Target, the phage XkdN-like protein: MSKLSAFLHPVTTSEEKEVVISNRFQDESGQPVPFKIRALTQEENDAITRQATRRRKEGGQTIEQLDSVDFTRRMVVAATVEPDFSSKELCDGCGVLDPLLVPGKLLLSGEYARLVKEITKLSGFAEQEDEVKN

Starting nanobody (both chains are numbered sequentially): QVQLVESGGGMVQPGGSLRLSCAASGFTISDYDMSWVRRAPGKGPEWVSYIFNFANLAIYADSVKGRFTISRDNAKNTLYLQMNSLKPEDTALYYCARVAGPFTSELGYWGQGTQVTVSS

Folding the sequences together gives this model.
Amino acid sequence: MSKLSAFLHPVTTSEEKEVVISNRFQDESGQPVPFKIRALTQEENDAITRQATRRRKEGGQTIEQLDSVDFTRRMVVAATVEPDFSSKELCDGCGVLDPLLVPGKLLLSGEYARLVKEITKLSGFAEQEDEVKN
Amino acid sequence: QVQLVESGGGMVQPGGSLRLSCAASGFTISDYDMSWVRRAPGKGPEWVSYIFNFANLAIYADSVKGRFTISRDNAKNTLYLQMNSLKPEDTALYYCARVAGPFTSELGYWGQGTQVTVSS
């Protein structure tokens, strides 16, 4: 049998992970409610990049500009399974119509940064490493 | 005093390769998002590639995806752009850029640029 079969049947690892992003969100018993996040595929990353890329014409030529803040918002909303940032309840509770704005309204800056890092780690991106000096 | 110095540009035939370097000083490149931006003749600046400070997550404009690779070497405090399968439309002045601060997508610091010319 060819080695190609290994690529058709990868060893299943959890593509979802529960992580406590903040102790500010508690259930009725006072326990922190974890976020559930999922890994993003390269296809999803490409689609999000495209959605966050602005195009305008200058001199009859198209130029592209990235909105990296918009990219990060789209990544966070797409990769977070619970809470569902697209839910009407969360959007209404945060006073916004656009789900992309919910995480920034809901989370403190450090919590937002933690969520982003957990998503990228789960998606297989290495954290940056400090070099050890001799 | 933030400084960014690009190098590695030159003339190359279509299908060729170049590697651009950006030496950074006055800050640690792993602390900030970094980008490559280009300005073709008669055009405004166009985003080429972006690398996030929180991970080795890199994203690319559609026009260069699959051909260009952004990377950084934190020990040398240097950002790179490997450019393969170059086309005449890649001809531009290429700038290394850093975001203005840790919580914005706006680019606030730029180098002088390095010229890439792709022609037969």

Every structure and every effect on binding described here is a computed prediction, not a measurement.

## Trial 1: F52N and L57A

In the binder's CDR2 loop, F52 rests against target S68 and F71, and L57 against target F71 and F125. Which way does predicted affinity move with F52N and L57A?

Result: Sharply downward. The nanobody can no longer be placed reliably on the target. Losing hydrophobic surface around target F71 is the likely cause, though the two substitutions cannot be separated.

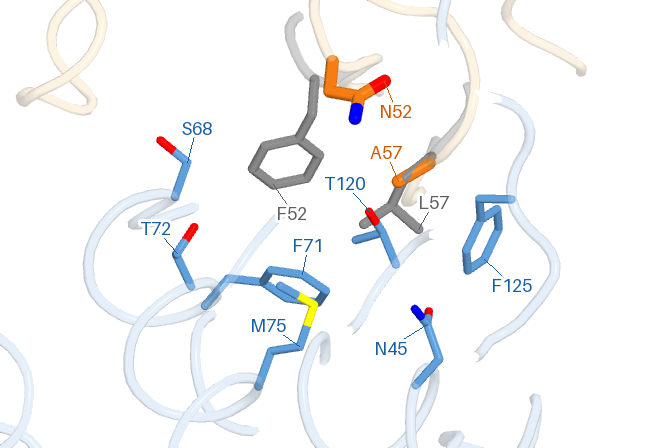
F52N and L57A laid onto the earlier pose near target S68, F71 and F125, with old side chains gray, new ones orange and target residues blue. Here and below, any dashes link polar atoms that lie close in one sampled model; the discussion ignores those that don't recur across predictions.

## Trial 2: S105L

Binder S105, in CDR3, touches target S68 and V69. Is S105L good or bad for predicted binding?

Result: Bad. Leucine meets target D67 and V69 but leaves S68. Elsewhere, binder S30 and N53 lose backbone hydrogen bonds to target Q128, while binder N56 gains a hydrogen bond to it. The extra bulk may nudge the whole binder.

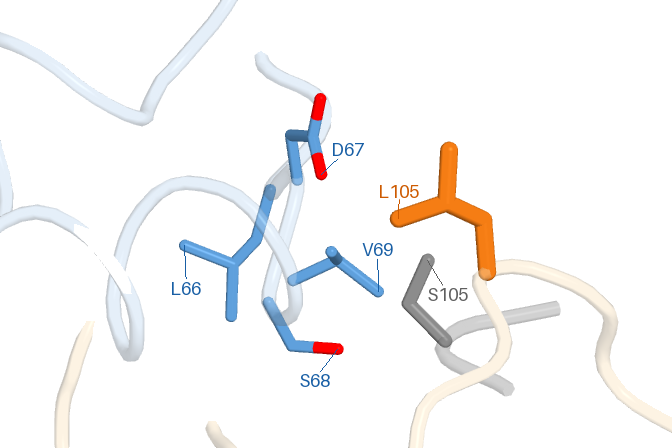
S105L beside target D67, S68 and V69.

## Trial 3: L57V

Binder L57 lies against the rings of target F71 and F125. Is modelled binding impaired by L57V alone?

Result: Yes, severely, and no dependable binding arrangement emerges. Valine is hydrophobic but shorter than leucine, and probably cannot reach both rings.

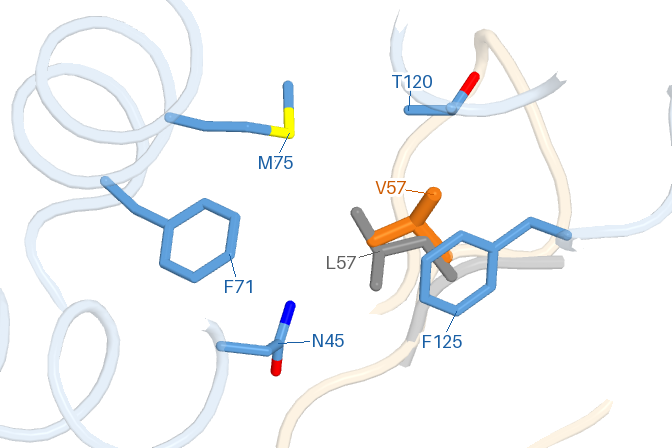
L57V near target F71, M75, T120 and F125.

## Trial 4: L57M and I59N

Binder L57 contacts target F71 and F125, and its CDR2 neighbor I59 contacts target T49, L66 and F71. Are L57M and I59N tolerated without loss of predicted affinity?

Result: No, much is lost, and the binder's placement becomes uncertain. Polar asparagine may suit this largely hydrophobic patch poorly, but flexible methionine could also contribute.

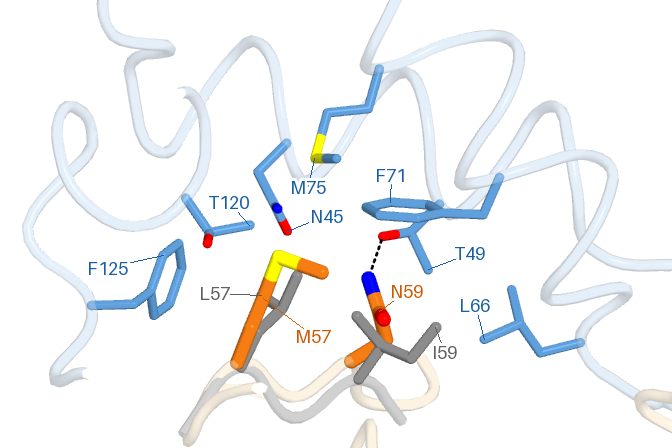
L57M and I59N among target T49, L66, F71 and F125.

## Trial 5: S30K and L57V

Binder S30, in CDR1, makes a backbone hydrogen bond to target Q128, while L57 spans target F71 and F125. Do S30K and L57V weaken computed binding?

Result: Yes, greatly. K30 forms a salt bridge with target D130, but V57 touches target T120 and F125 and misses F71. This supports the idea that valine is too short, and the new salt bridge does not compensate.

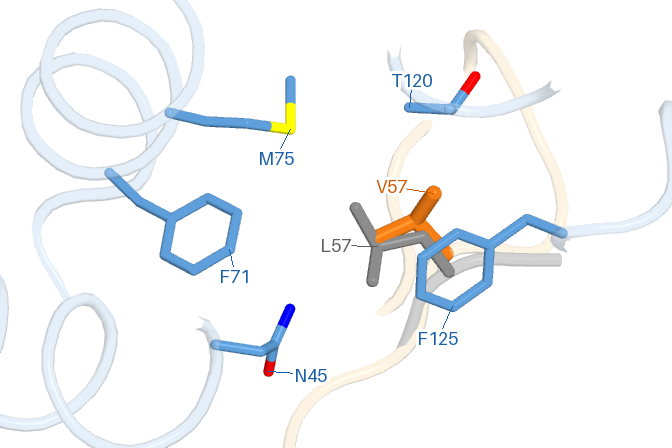
L57V with target F71, T120 and F125.

## Trial 6: L57F

L57F puts an aromatic ring where the binder's leucine meets target F71 and F125. In which direction does predicted affinity move?

Result: Upward, making this the best design so far. F57 keeps both contacts and also reaches target M75 and T120, so it probably fills the hydrophobic site more completely. Binder S105 also gains a hydrogen bond to target D67.

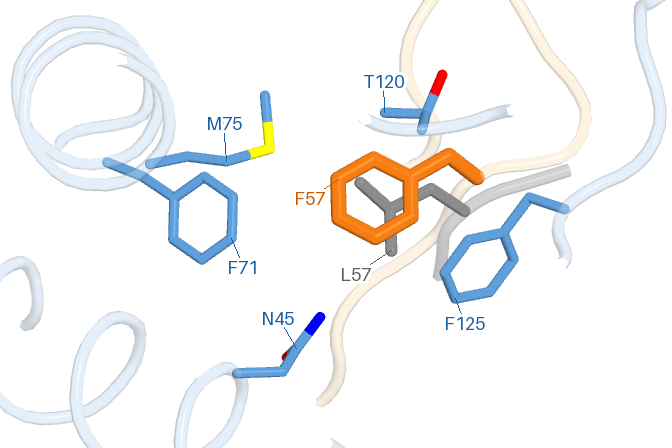
L57F among target F71, M75, T120 and F125.

## Trial 7: Y50D

Binder Y50, in CDR2, leans on target L66 and S68 and hydrogen-bonds to the serine. Good or bad for modelled binding: Y50D?

Result: Very bad. No convincing complex forms. Aspartate removes the ring and probably puts a charge beside target L66, where shedding its surrounding water would be costly.

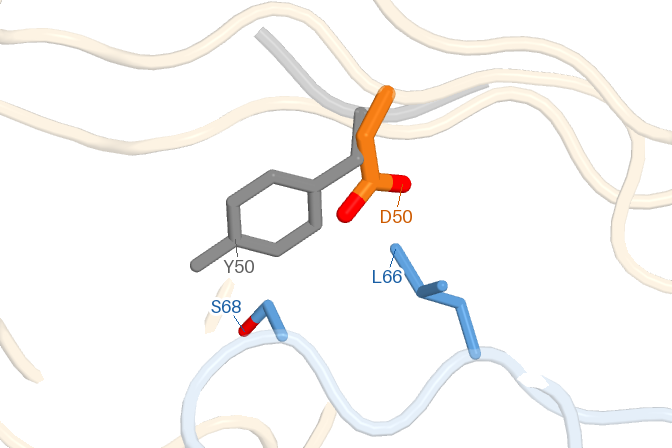
Y50D beside target L66 and S68.

## Trial 8: S30T and S105M

Binder S30 has its backbone bond to target Q128, and S105 touches target D67 and S68, hydrogen-bonding to D67. Is predicted binding impaired by S30T with S105M?

Result: Yes, heavily, leaving no trustworthy contacts to read. Methionine lacks serine's hydroxyl and may crowd the site, as leucine seems to, but a role for S30T cannot be excluded.

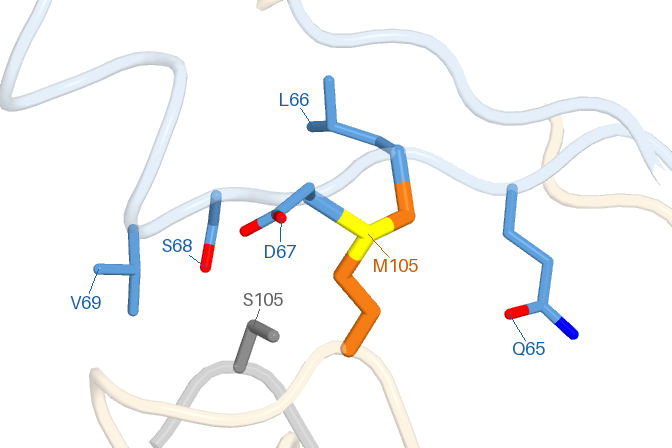
S105M near target D67, S68 and V69.

## Trial 9: N56V

Binder N56, in CDR2, shares a backbone-to-backbone hydrogen bond with target A126. Is N56V tolerated without loss of computed affinity?

Result: Yes, and it even improves, so N56V joins L57F in the best design so far. Valine keeps the backbone bond and adds a contact with A126, while binder R39 gains a hydrogen bond to target Q61. A small nonpolar side chain may suit the neighboring alanine.

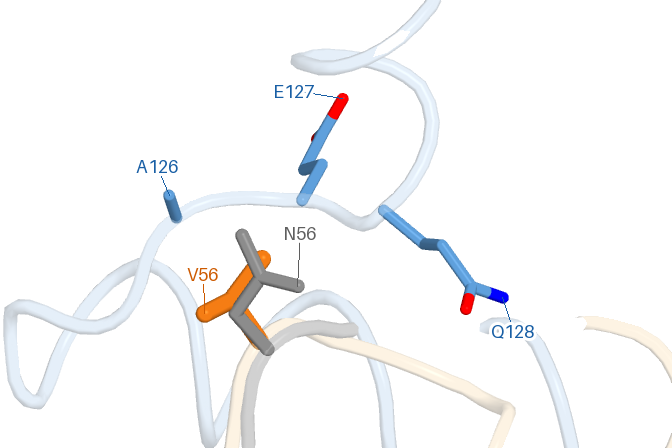
N56V beside target A126, E127 and Q128.

## Trial 10: Y50H and F103G

Binder Y50 contacts target L66 and hydrogen-bonds to S68, whereas F103, in CDR3, only grazes target V69. Do Y50H and F103G weaken predicted binding?

Result: No, they strengthen it, and both are carried forward. H50 still touches L66 and S68 without the hydrogen bond, G103 remains marginal, and binder F54 gains contact with target M75. The smaller ring may seat better, or glycine may relax CDR3; this trial cannot tell which.

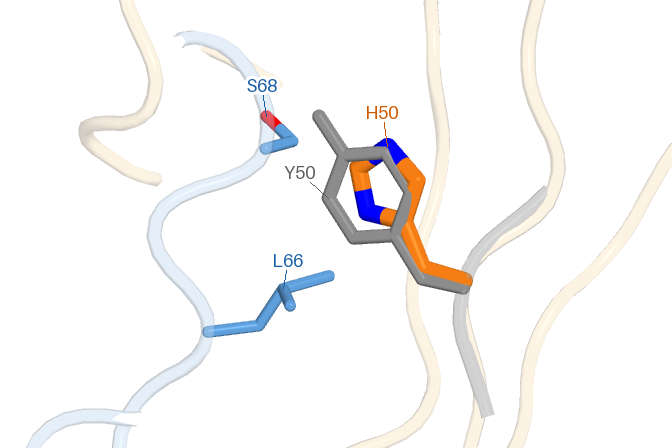
Y50H beside target L66 and S68.

## Trial 11: N53D

Binder N53, in CDR2, makes a backbone hydrogen bond to target Q128. Where does expected affinity move with N53D?

Result: Essentially nowhere, and the best design so far keeps N53. Aspartate preserves the bond, probably because it is close to asparagine in size and shape.

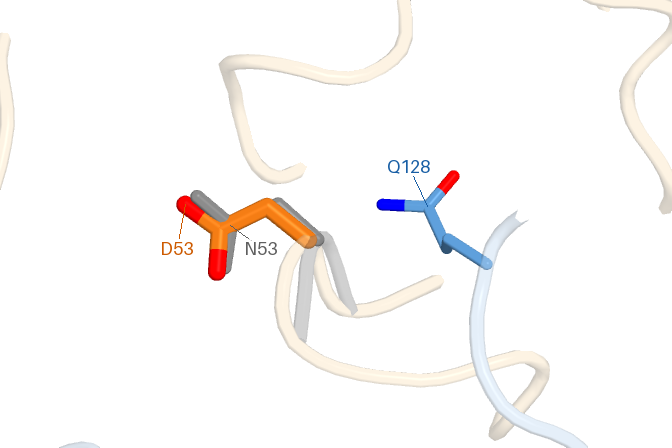
N53D next to target Q128.

## Trial 12: H50Y and V56N

Binder H50 sits against target L66 and S68, and V56 against target A126. H50Y and V56N restore the starting residues. Is that good or bad for predicted binding?

Result: Bad. Y50 regains its hydrogen bond to S68, and N56 keeps its backbone bond but now leans on target Q128. Binder F54 loses target M75, and binder I59 loses target T49. Less favorable packing may outweigh the restored bond, though neither substitution is isolated here.

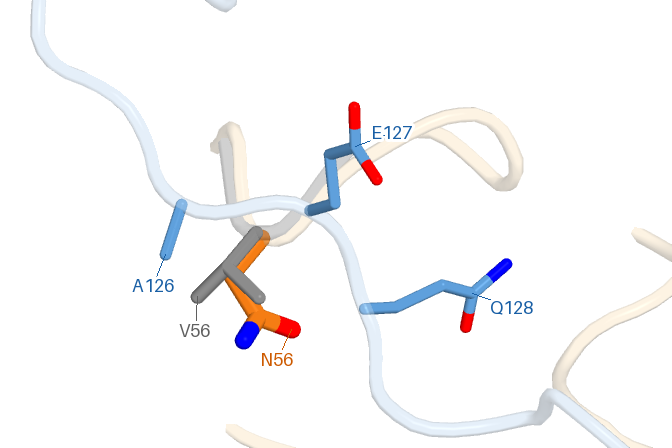
V56N near target A126, E127 and Q128.

## Trial 13: A55I

Binder A55, in CDR2, only brushes target T120, A126 and Q128. Is computed binding impaired by A55I?

Result: Yes, severely. Isoleucine presses against T120 and A126, but binder F54 loses target M75 and T120, and binder N53 loses its bond to Q128. The larger side chain seems to displace its neighbors.

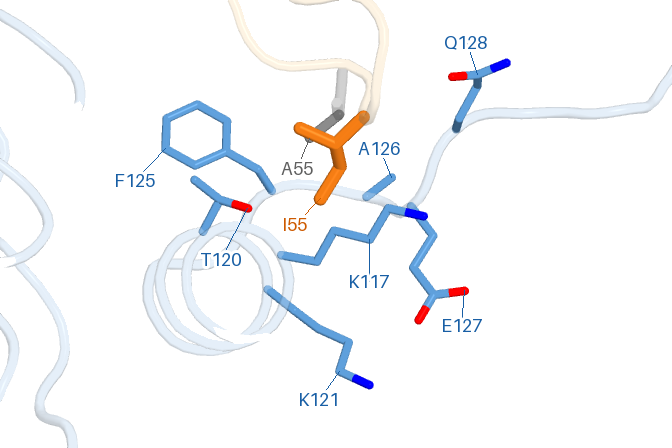
A55I among target T120, F125, A126 and Q128.

## Trial 14: T104M

Binder T104, in CDR3, lies just within reach of target S68 and V69. Is T104M tolerated without loss of predicted affinity?

Result: No, affinity is predicted to fall. Methionine is equally peripheral, and the contacts do not explain the drop.

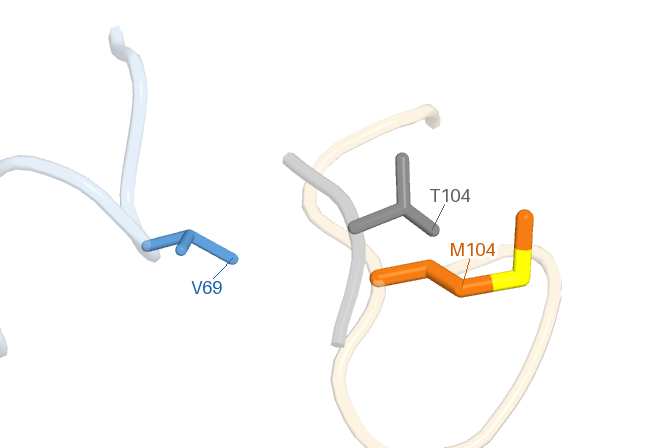
T104M near target V69.

## Trial 15: V56N

Binder V56 touches target A126 and shares a backbone bond with it. Does V56N alone weaken modelled binding?

Result: No, it looks about the same, and V56 stays. Asparagine keeps the backbone bond and loses the extra contact, so valine's advantage in trial 9 apparently depends on the surrounding design. This also points to H50Y as the main liability in trial 12, at least alongside N56.

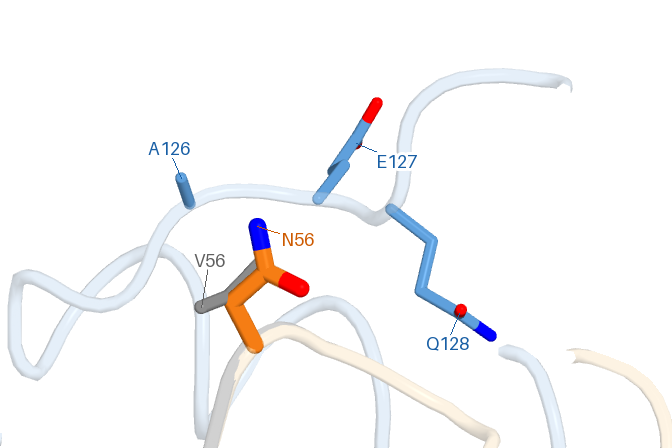
V56N beside target A126, E127 and Q128.

## Trial 16: H50Y and N53E

Binder H50 contacts target L66 and S68, and N53 has its backbone bond to target Q128. Which way does predicted affinity move with H50Y and N53E?

Result: Far downward. Y50 hydrogen-bonds to S68, but the binder shifts and E53 finds no lasting partner. Backbone bonds from binder S30 to target Q128 and from binder P45 to target E64 disappear. Tyrosine is already suspect, and since aspartate is tolerated at 53, any harm from glutamate probably involves its length more than its charge.

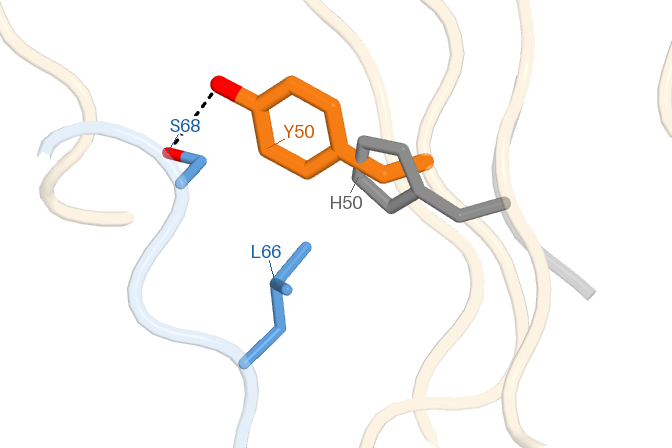
H50Y beside target L66 and S68.

## Trial 17: H50L and S105I

Binder H50 and S105 both touch target S68, with H50 also on target L66 and S105 hydrogen-bonded to target D67. Good or bad for computed binding: H50L with S105I?

Result: Very bad. The binder has no well-defined position. Either substitution could be responsible, but the loss fits the earlier trials with bulky nonpolar residues at 105.

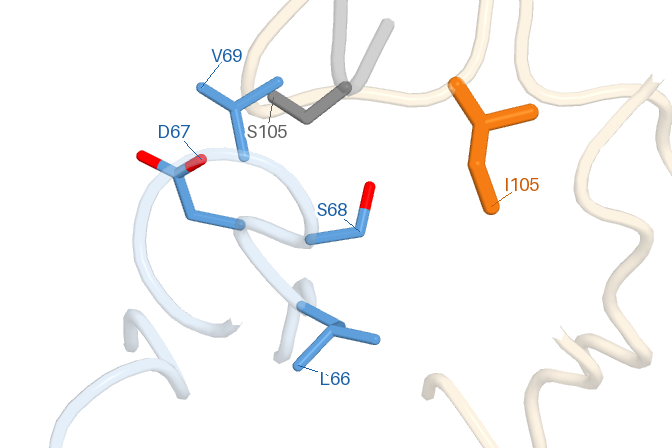
S105I laid onto the earlier pose near target D67, S68 and V69.

## Trial 18: V56Y

Binder V56 rests on target A126, their backbones hydrogen-bonded. Is predicted binding impaired by V56Y?

Result: Yes. Tyrosine keeps only the backbone bond, and binder S30 and R72 lose their hydrogen bonds to target Q128. The large ring may disturb this stretch of the target.

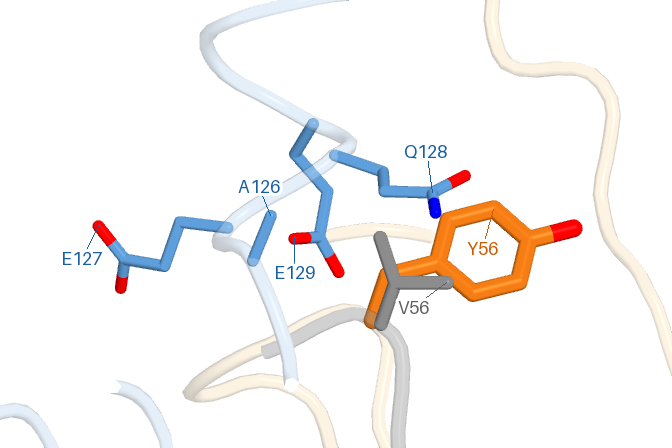
V56Y beside target A126, E127, Q128 and E129.

## The overall best design

The design from trial 10, carrying Y50H, N56V, L57F and F103G, is the best overall and is predicted to bind far better than the starting nanobody.

Final sequence: QVQLVESGGGMVQPGGSLRLSCAASGFTISDYDMSWVRRAPGKGPEWVSHIFNFAVFAIYADSVKGRFTISRDNAKNTLYLQMNSLKPEDTALYYCARVAGPGTSELGYWGQGTQVTVSS

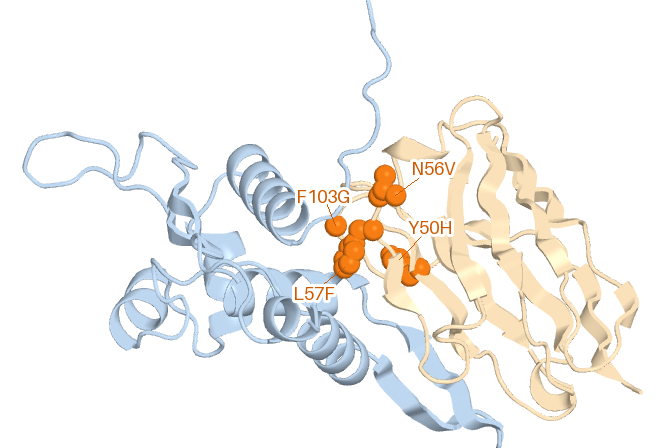
The final complex, with the target pale blue, the binder pale orange and the side chains that differ from the start as orange spheres.

## What this target wants

The predictions favor a hydrophobic CDR2 face. Binder F52, F57 and I59 gather around target F71, while F54 covers target M75, V116, K117 and T120. The clearest preference is at binder position 57, where phenylalanine beats leucine and valine does far worse. In the final model, F57 touches target N45, F71 and F125.

Around that face, compact residues are favored: histidine at binder position 50, asparagine or aspartate at 53, alanine at 55, valine or asparagine at 56, threonine at 104 and serine at 105, next to target D67. Glycine at 103 is accommodated, but its own contribution is unknown.

The modelled interface also includes framework contacts that no trial tests directly. Binder G44, P45 and W47 pair their backbones with the target strand at T62 and E64. Binder D62 and K65 form salt bridges with target R50 and D46, respectively, and binder R72 joins S30 and N53 in holding target Q128.

The predictions argue against shrinking the hydrophobic residues around target F71, placing aspartate at binder position 50, or adding bulk at binder positions 55, 56, 104 and 105.